# Designing a minibinder against Brevundimonas CheE

Target, the chemotaxis protein CheE (possibly a single domain of it): MAVVTHARRKSRLGTMIDAAGGVSVLRALAAANKNLEALKPPSLAEVARQAELMATIVPPATSTGADEDDALNHLYLACTTIIDAAGPFDLDDVCAVVRGLCDLIDASGAERPFDWRVPQVFSSSLAMMLKLDRQAPARAAVRAHLDELIASKTA

Starting design, a 65-residue minibinder: MSEEELVELAQIILQAVKISPKNPEPAIPFLEELEEKLKKSNSEASKEVIKEIEKQLKELREEVS

In silico complex, binder last:
């Protein structure tokens, strides 16, 4: 009796939710899509701005270990800012290479010093990827060379 | 892809290759392909990038051998 009563109660509740809940979900999805579309231009501008800033994130020529740590933290923040801004928008390749740069920063230390020529390369490469159509073979080629660069520095 | 975009792409790849340590194998055929495409152009920018590609290819081929 209790099992049958419980199942019937859940089945009846499911039926009562369907029509009104379905319309409310569609309205919520439409509002969410409109909000994402409004966020896309400023989010892409932020990705481009952070990619441009990477070229300026280098320690001074006479740097200390603290200066290098500050520059690495700043570069890491640029990377996480890009991932956060790009994540909702069809930019999975951008996020993937930027995650690779985060991994390189995390792997850097006394035994594996960070190569400070890398931020300029990432800055130029990300700018080219953002300019090229998502499906362009050249964009995939740029990504592949960034992946190879990361692999060569972490091997 | 426009000539200007090909020149810019080649410069980006050359930068990436110059700072990568000794992994010449995937870069050589890609730089050769870029060189062939750029040779179809007669611009001074393309000619200068071709010279840079040829210099880089020479260095990469020597490291392989």

The site is a mostly helical surface of CheE running from about R117 to K153. On the binder's first helix, E8 forms a salt bridge with target K131 and lies against M128, I12 rests on S124, S125 and M128, and I13 meets H145. Binder I19 sits among target R117, V118, V121 and L149, with a backbone hydrogen bond to K153. In the following loop, binder S20, P21 and N23 touch target L149, S152 and E148 respectively, and F30 on the second helix covers target A141 and H145.

All structures and binding effects here come from prediction, with nothing measured in a laboratory. Each variant is built on the running best and compared with it.

Variant 1. Once K18E/I19T is introduced, the binder is predicted to bind much more weakly. Binder K18 only grazes target R117, whereas I19 nestles against V118, V121 and L149. The variant has no reliable pose, so its new contacts are unknown. A smaller, polar threonine probably suits that greasy patch poorly, but the charge reversal at 18 may also contribute.

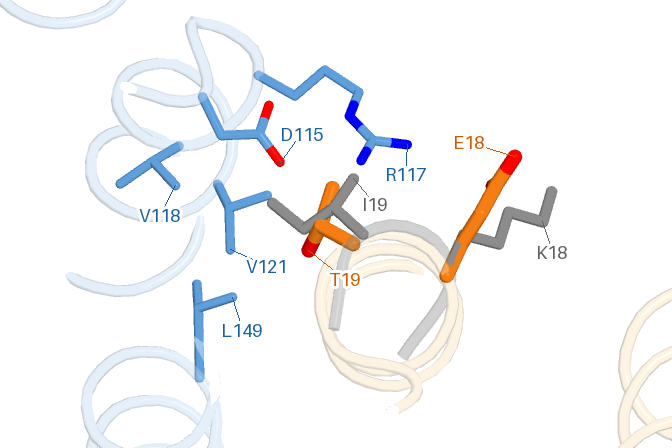
K18E/I19T near target R117, V118, V121 and L149, with old side chains in gray, new ones in orange and target residues in blue. Throughout, dashed lines are the polar contacts of just the one model drawn; the description keeps to bonds found in a majority of the models.

Variant 2. The I12W/I19V variant's predicted binding falls far below the running best, and it cannot be placed with confidence. Tryptophan may be too bulky where binder I12 lies against target S124, S125 and M128, while valine offers one carbon less to the patch around I19. Either could be responsible.

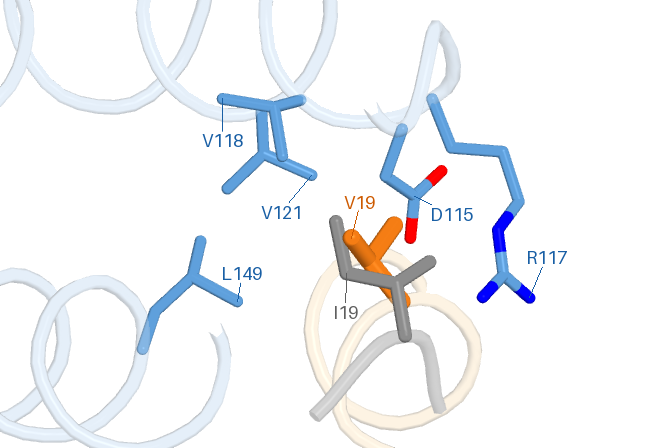
I19V beside target R117, V118, V121 and L149.

Variant 3. Honestly, the E8A/I19G mutant looks like a large step backward in the model, with no dependable pose. Alanine cannot make the salt bridge to target K131, and glycine leaves no side chain to cover V118, V121 and L149. Both ends of the first helix presumably lose grip together.

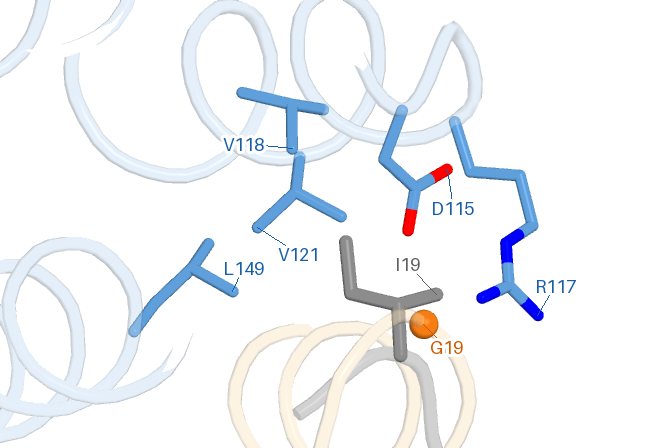
I19G laid onto the earlier design's pose, near target V118, V121 and L149.

Variant 4. If S20F/P21A is introduced, the predicted verdict for binding is impairment. These binder loop residues originally touch target L149 and S152, and the variant's placement is uncertain. A large ring in place of serine and the loss of proline's rigidity could each disturb the turn.

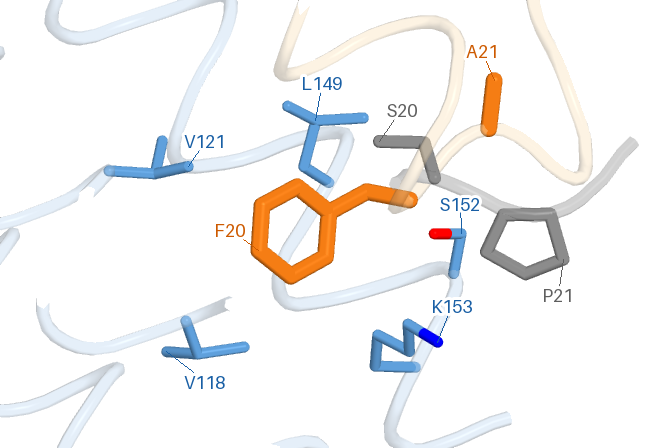
S20F/P21A near target L149, S152 and K153.

Variant 5. With I19P alone, the binder becomes a far weaker one in the prediction and has no trustworthy pose. This isolates position 19 as sensitive. Proline lacks isoleucine's reach toward target V118, V121 and L149, and may also distort the end of the helix.

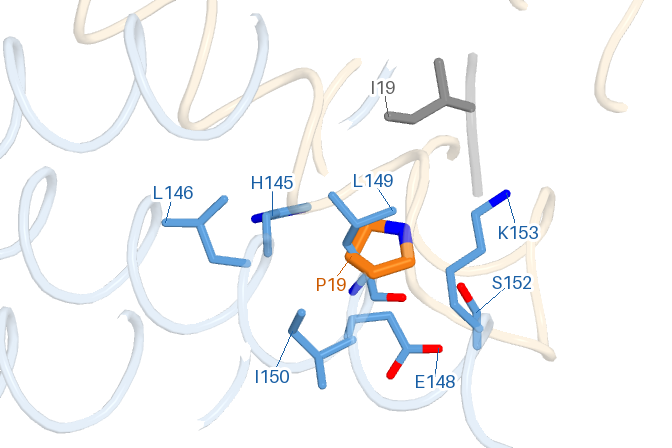
I19P laid onto the earlier design's pose, with target E148, L149, S152 and K153 among the residues drawn.

Variant 6. The E8Q variant's modelled binding parallels the running best. Glutamine trades the salt bridge with target K131 for a hydrogen bond and stops leaning on M128, while binder M1 picks up target L132. The negative charge seems dispensable when a polar side chain of similar length remains. E8 is retained.

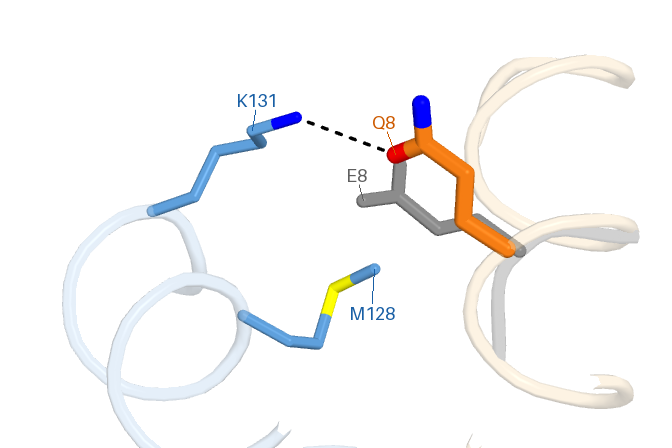
E8Q beside target M128 and K131.

Variant 7. The E8S/F30A mutant looks like a major step backward in the prediction, which yields no convincing pose. Serine is probably too short to reach target K131, and alanine removes the ring that covers A141 and H145. Their separate costs are unknown.

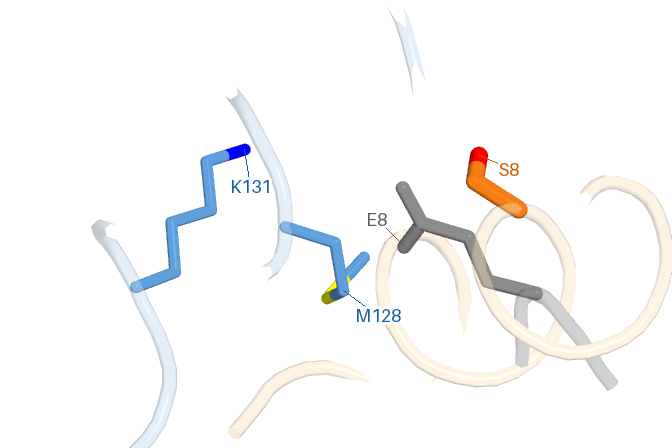
E8S beside target M128 and K131.

Variant 8. If K22H/N42D is introduced, the computed verdict is improvement. Binder K22 has no lasting contact with the target, but H22 hydrogen-bonds to E148 and rests on S152. Binder M1 also gains target L132. Position 42 stays off the interface with either residue, so histidine is the likelier cause, though it is not tested alone. Both substitutions enter the running best.

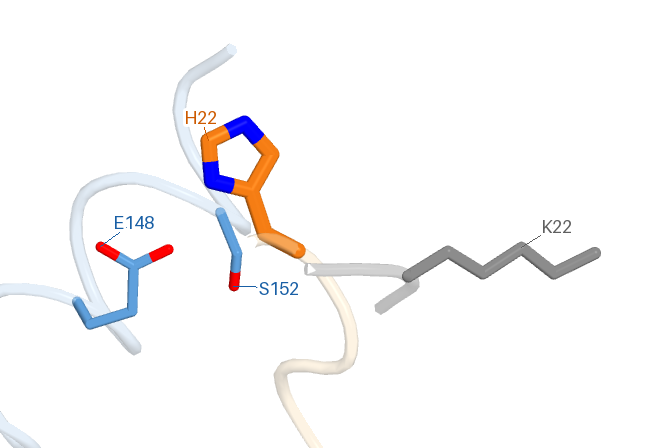
K22H beside target E148 and S152.

Variant 9. Once S20P/I50V is introduced, the binder is expected to bind more weakly. Binder S20 lies against target L149, whereas P20 makes a backbone hydrogen bond to K153, replacing the one from I19. Binder P21 gains a backbone hydrogen bond to target S152 and contact with K153. These new contacts bring no net benefit, perhaps because the loop pulls away from L149. Position 50 does not touch the target, but valine there could affect the binder's own fold.

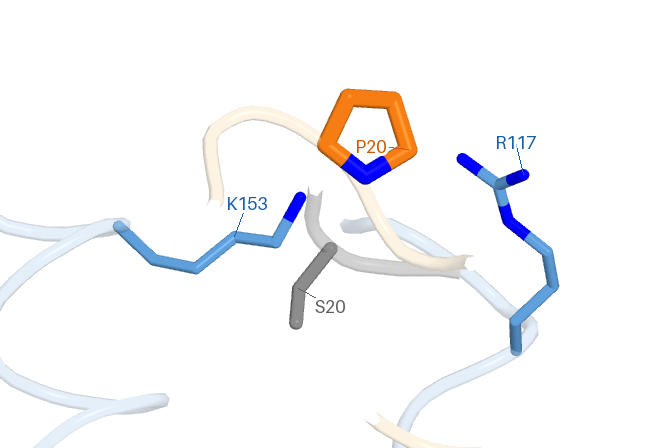
S20P near target R117 and K153, with the old binder laid onto the new pose.

Variant 10. The E5K variant's predicted binding underperforms the running best. On the first helix, binder E5 just brushes target M128, and K5 brushes M128, K131 and L132. Such faint contacts explain little, though a positive charge next to target K131 may be unfavorable.

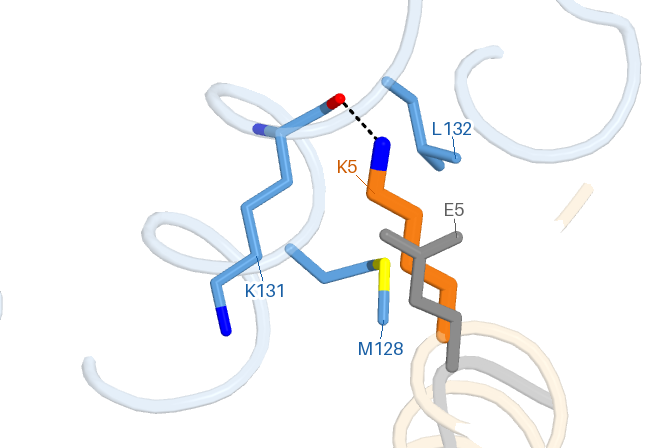
E5K near target M128, K131 and L132.

Variant 11. Honestly, the V17A/F30L mutant looks like a big step backward in the model, and its pose is unreliable. Binder V17 only skims target H145, while F30 lies on A141. Both replacements stay hydrophobic but are smaller, so they may loosen the interface or the packing between the binder's helices.

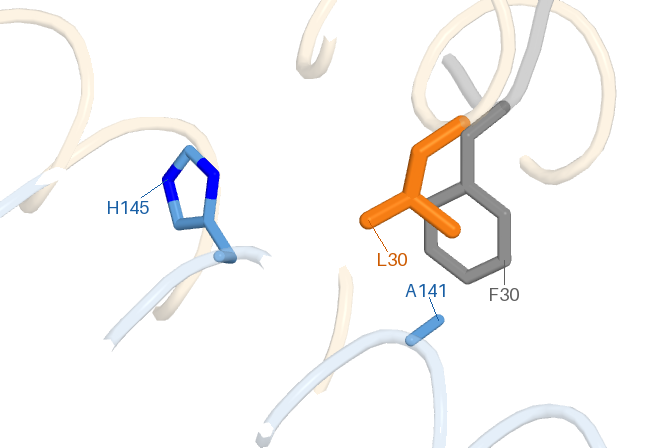
F30L beside target A141 and H145.

Variant 12. If M1T/Q15F is introduced, the predicted verdict is severe impairment, with no settled pose. In the running best, binder M1 touches target L132 and Q15 lies against V121. Threonine shortens the first side chain, and phenylalanine may crowd the second contact, but the pair does not show which matters.

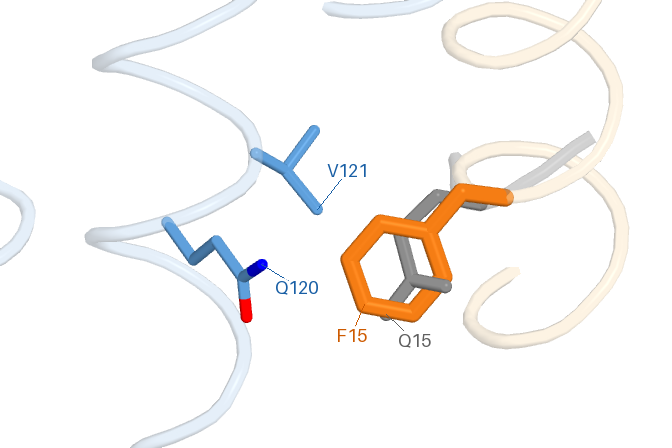
Q15F beside target Q120 and V121.

Variant 13. With I13F, the binder becomes a weaker one by prediction. Binder I13 fits against target V142 and H145, and phenylalanine keeps those contacts while adding A141. Touching more does not help here, possibly because the rigid ring fits less comfortably than the branched side chain.

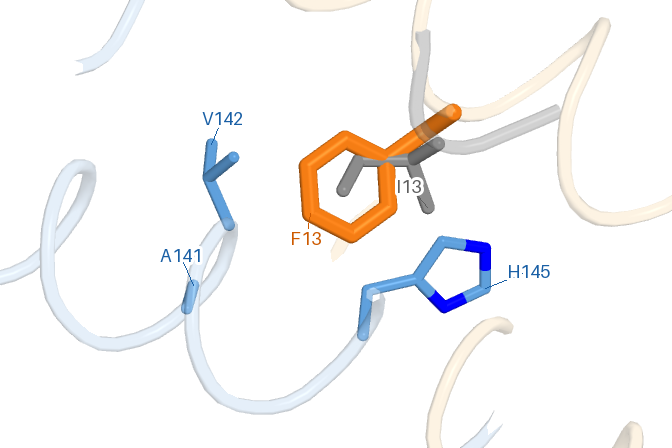
I13F against target A141, V142 and H145.

Variant 14. The P26M variant's computed binding outperforms the running best. Binder P26, on the second helix, makes no persistent contact, whereas methionine stretches across target A144, H145 and E148. A long, flexible, nonpolar side chain plausibly buries surface that proline leaves open. The gain comes even though binder M1 loses target L132, and P26M is carried forward.

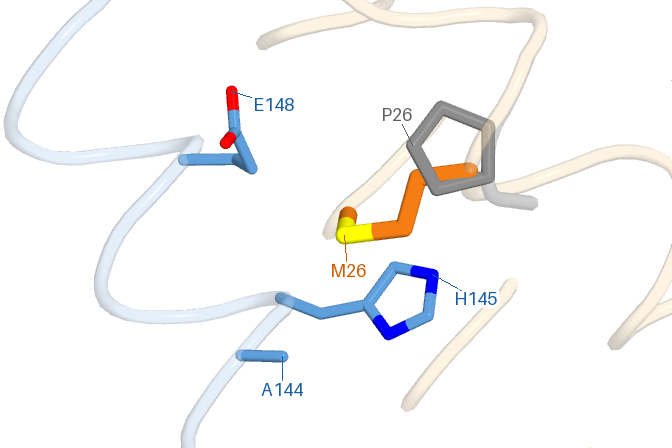
P26M against target A144, H145 and E148.

Variant 15. The H22G/A27S mutant looks like a large improvement in the model. Binder H22 hydrogen-bonds to the side chain and backbone of target E148 and touches S152, and glycine gives this up for a glancing contact with E148. Meanwhile, S27 hydrogen-bonds to target H145, which alanine only grazes, and binder M1 regains L132. The new bond may outweigh those lost, or glycine may let the loop relax. Both substitutions are carried forward.

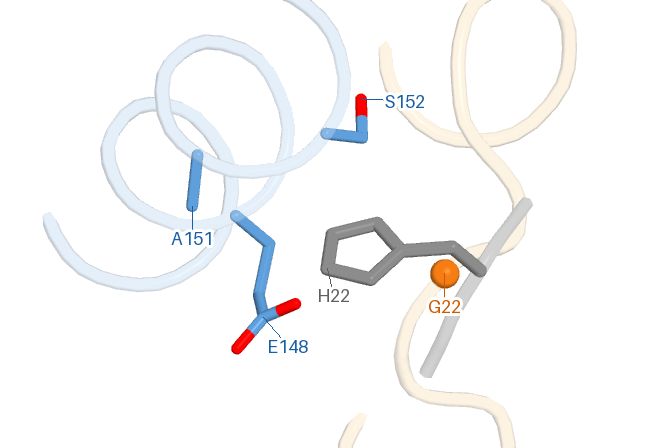
H22G near target E148, A151 and S152.

Variant 16. If E35K is introduced, the predicted verdict for binding is essentially no change. This position on the binder's second helix has no stable target contact with either charge, which probably explains the indifference. E35 stays.

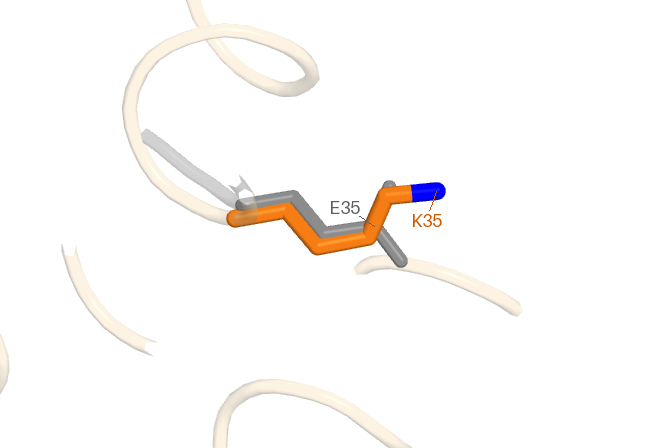
E35K, with no target residue close enough to be drawn.

Variant 17. Once E59K is introduced, the binder is predicted to be neither tighter nor weaker. Position 59, on the third helix, is likewise clear of the target before and after, and the substitution is not kept.

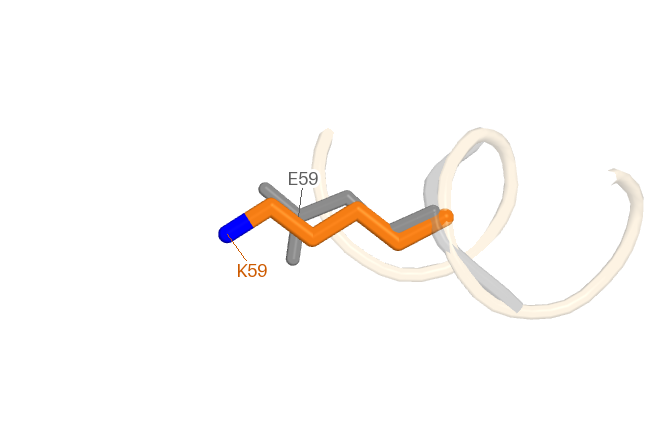
E59K, with no target residue near enough to appear.

Variant 18. The I19W variant's modelled binding trails the running best by a wide margin, and no credible pose emerges. Tryptophan is hydrophobic but probably too large for the space among target R117, V118, V121 and L149. Together with the earlier variants at 19, this suggests that the spot selects for isoleucine's size and shape.

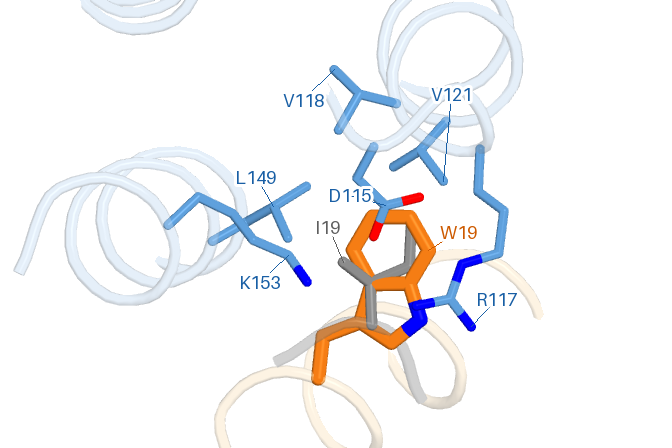
I19W beside target R117, V118, V121, L149 and K153.

Variant 19. Honestly, the S27A/E63K mutant looks like a large step backward in the prediction. Returning binder position 27 to alanine reduces the hydrogen bond with target H145 to a faint touch. Position 63 on the third helix makes no contact either way, so the lost hydroxyl is the likelier cause, although an indirect effect of E63K cannot be excluded.

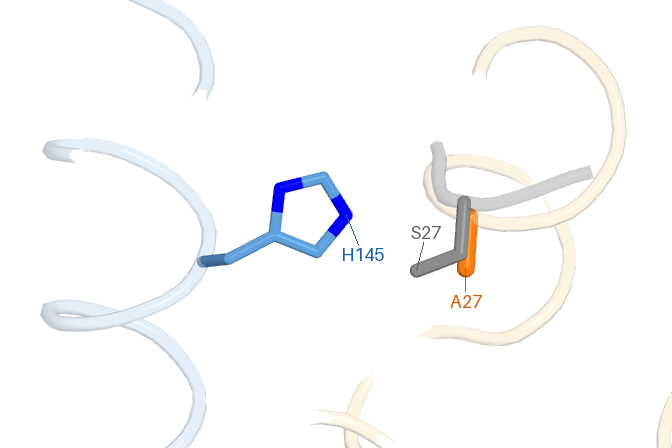
S27A beside target H145.

The best design overall is variant 15, which differs from the start by K22G/P26M/A27S/N42D. It is predicted to bind far better than the starting design, and its interface is modelled with confidence.

Final sequence: MSEEELVELAQIILQAVKISPGNPEMSIPFLEELEEKLKKSDSEASKEVIKEIEKQLKELREEVS

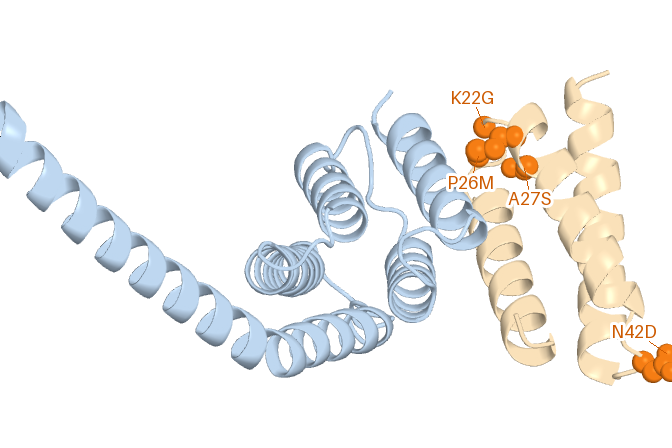
The final complex, with the target in pale blue, the binder in pale orange and the side chains that differ from the start as orange spheres.

The predictions favor a binder whose first helix lays medium-sized, branched hydrophobic side chains along CheE: I19 against target V118, V121 and L149, I13 against V142 and H145, and I12 against S124, S125 and M128. Position 19 is the clearest requirement, since every variant that alters it is predicted to bind far worse. At binder position 8, either glutamate or glutamine provides a long polar partner for target K131.

Around target H145, the predictions favor methionine at binder position 26 and serine as a hydrogen-bond partner at 27, with F30 retained over A141 and H145. The loop does best with S20 and P21 kept and glycine at 22. Apart from methionine, the support for these choices comes from paired substitutions.

The substitutions to avoid, according to the models, are aromatic rings at binder positions 13 and 19, proline at 19 and lysine at 5 near target K131. Bulk at 12, 15 or 20 and smaller side chains at 30 are also suspect, though never tested alone. Charge reversals away from the interface, at 35 and 59, make little predicted difference.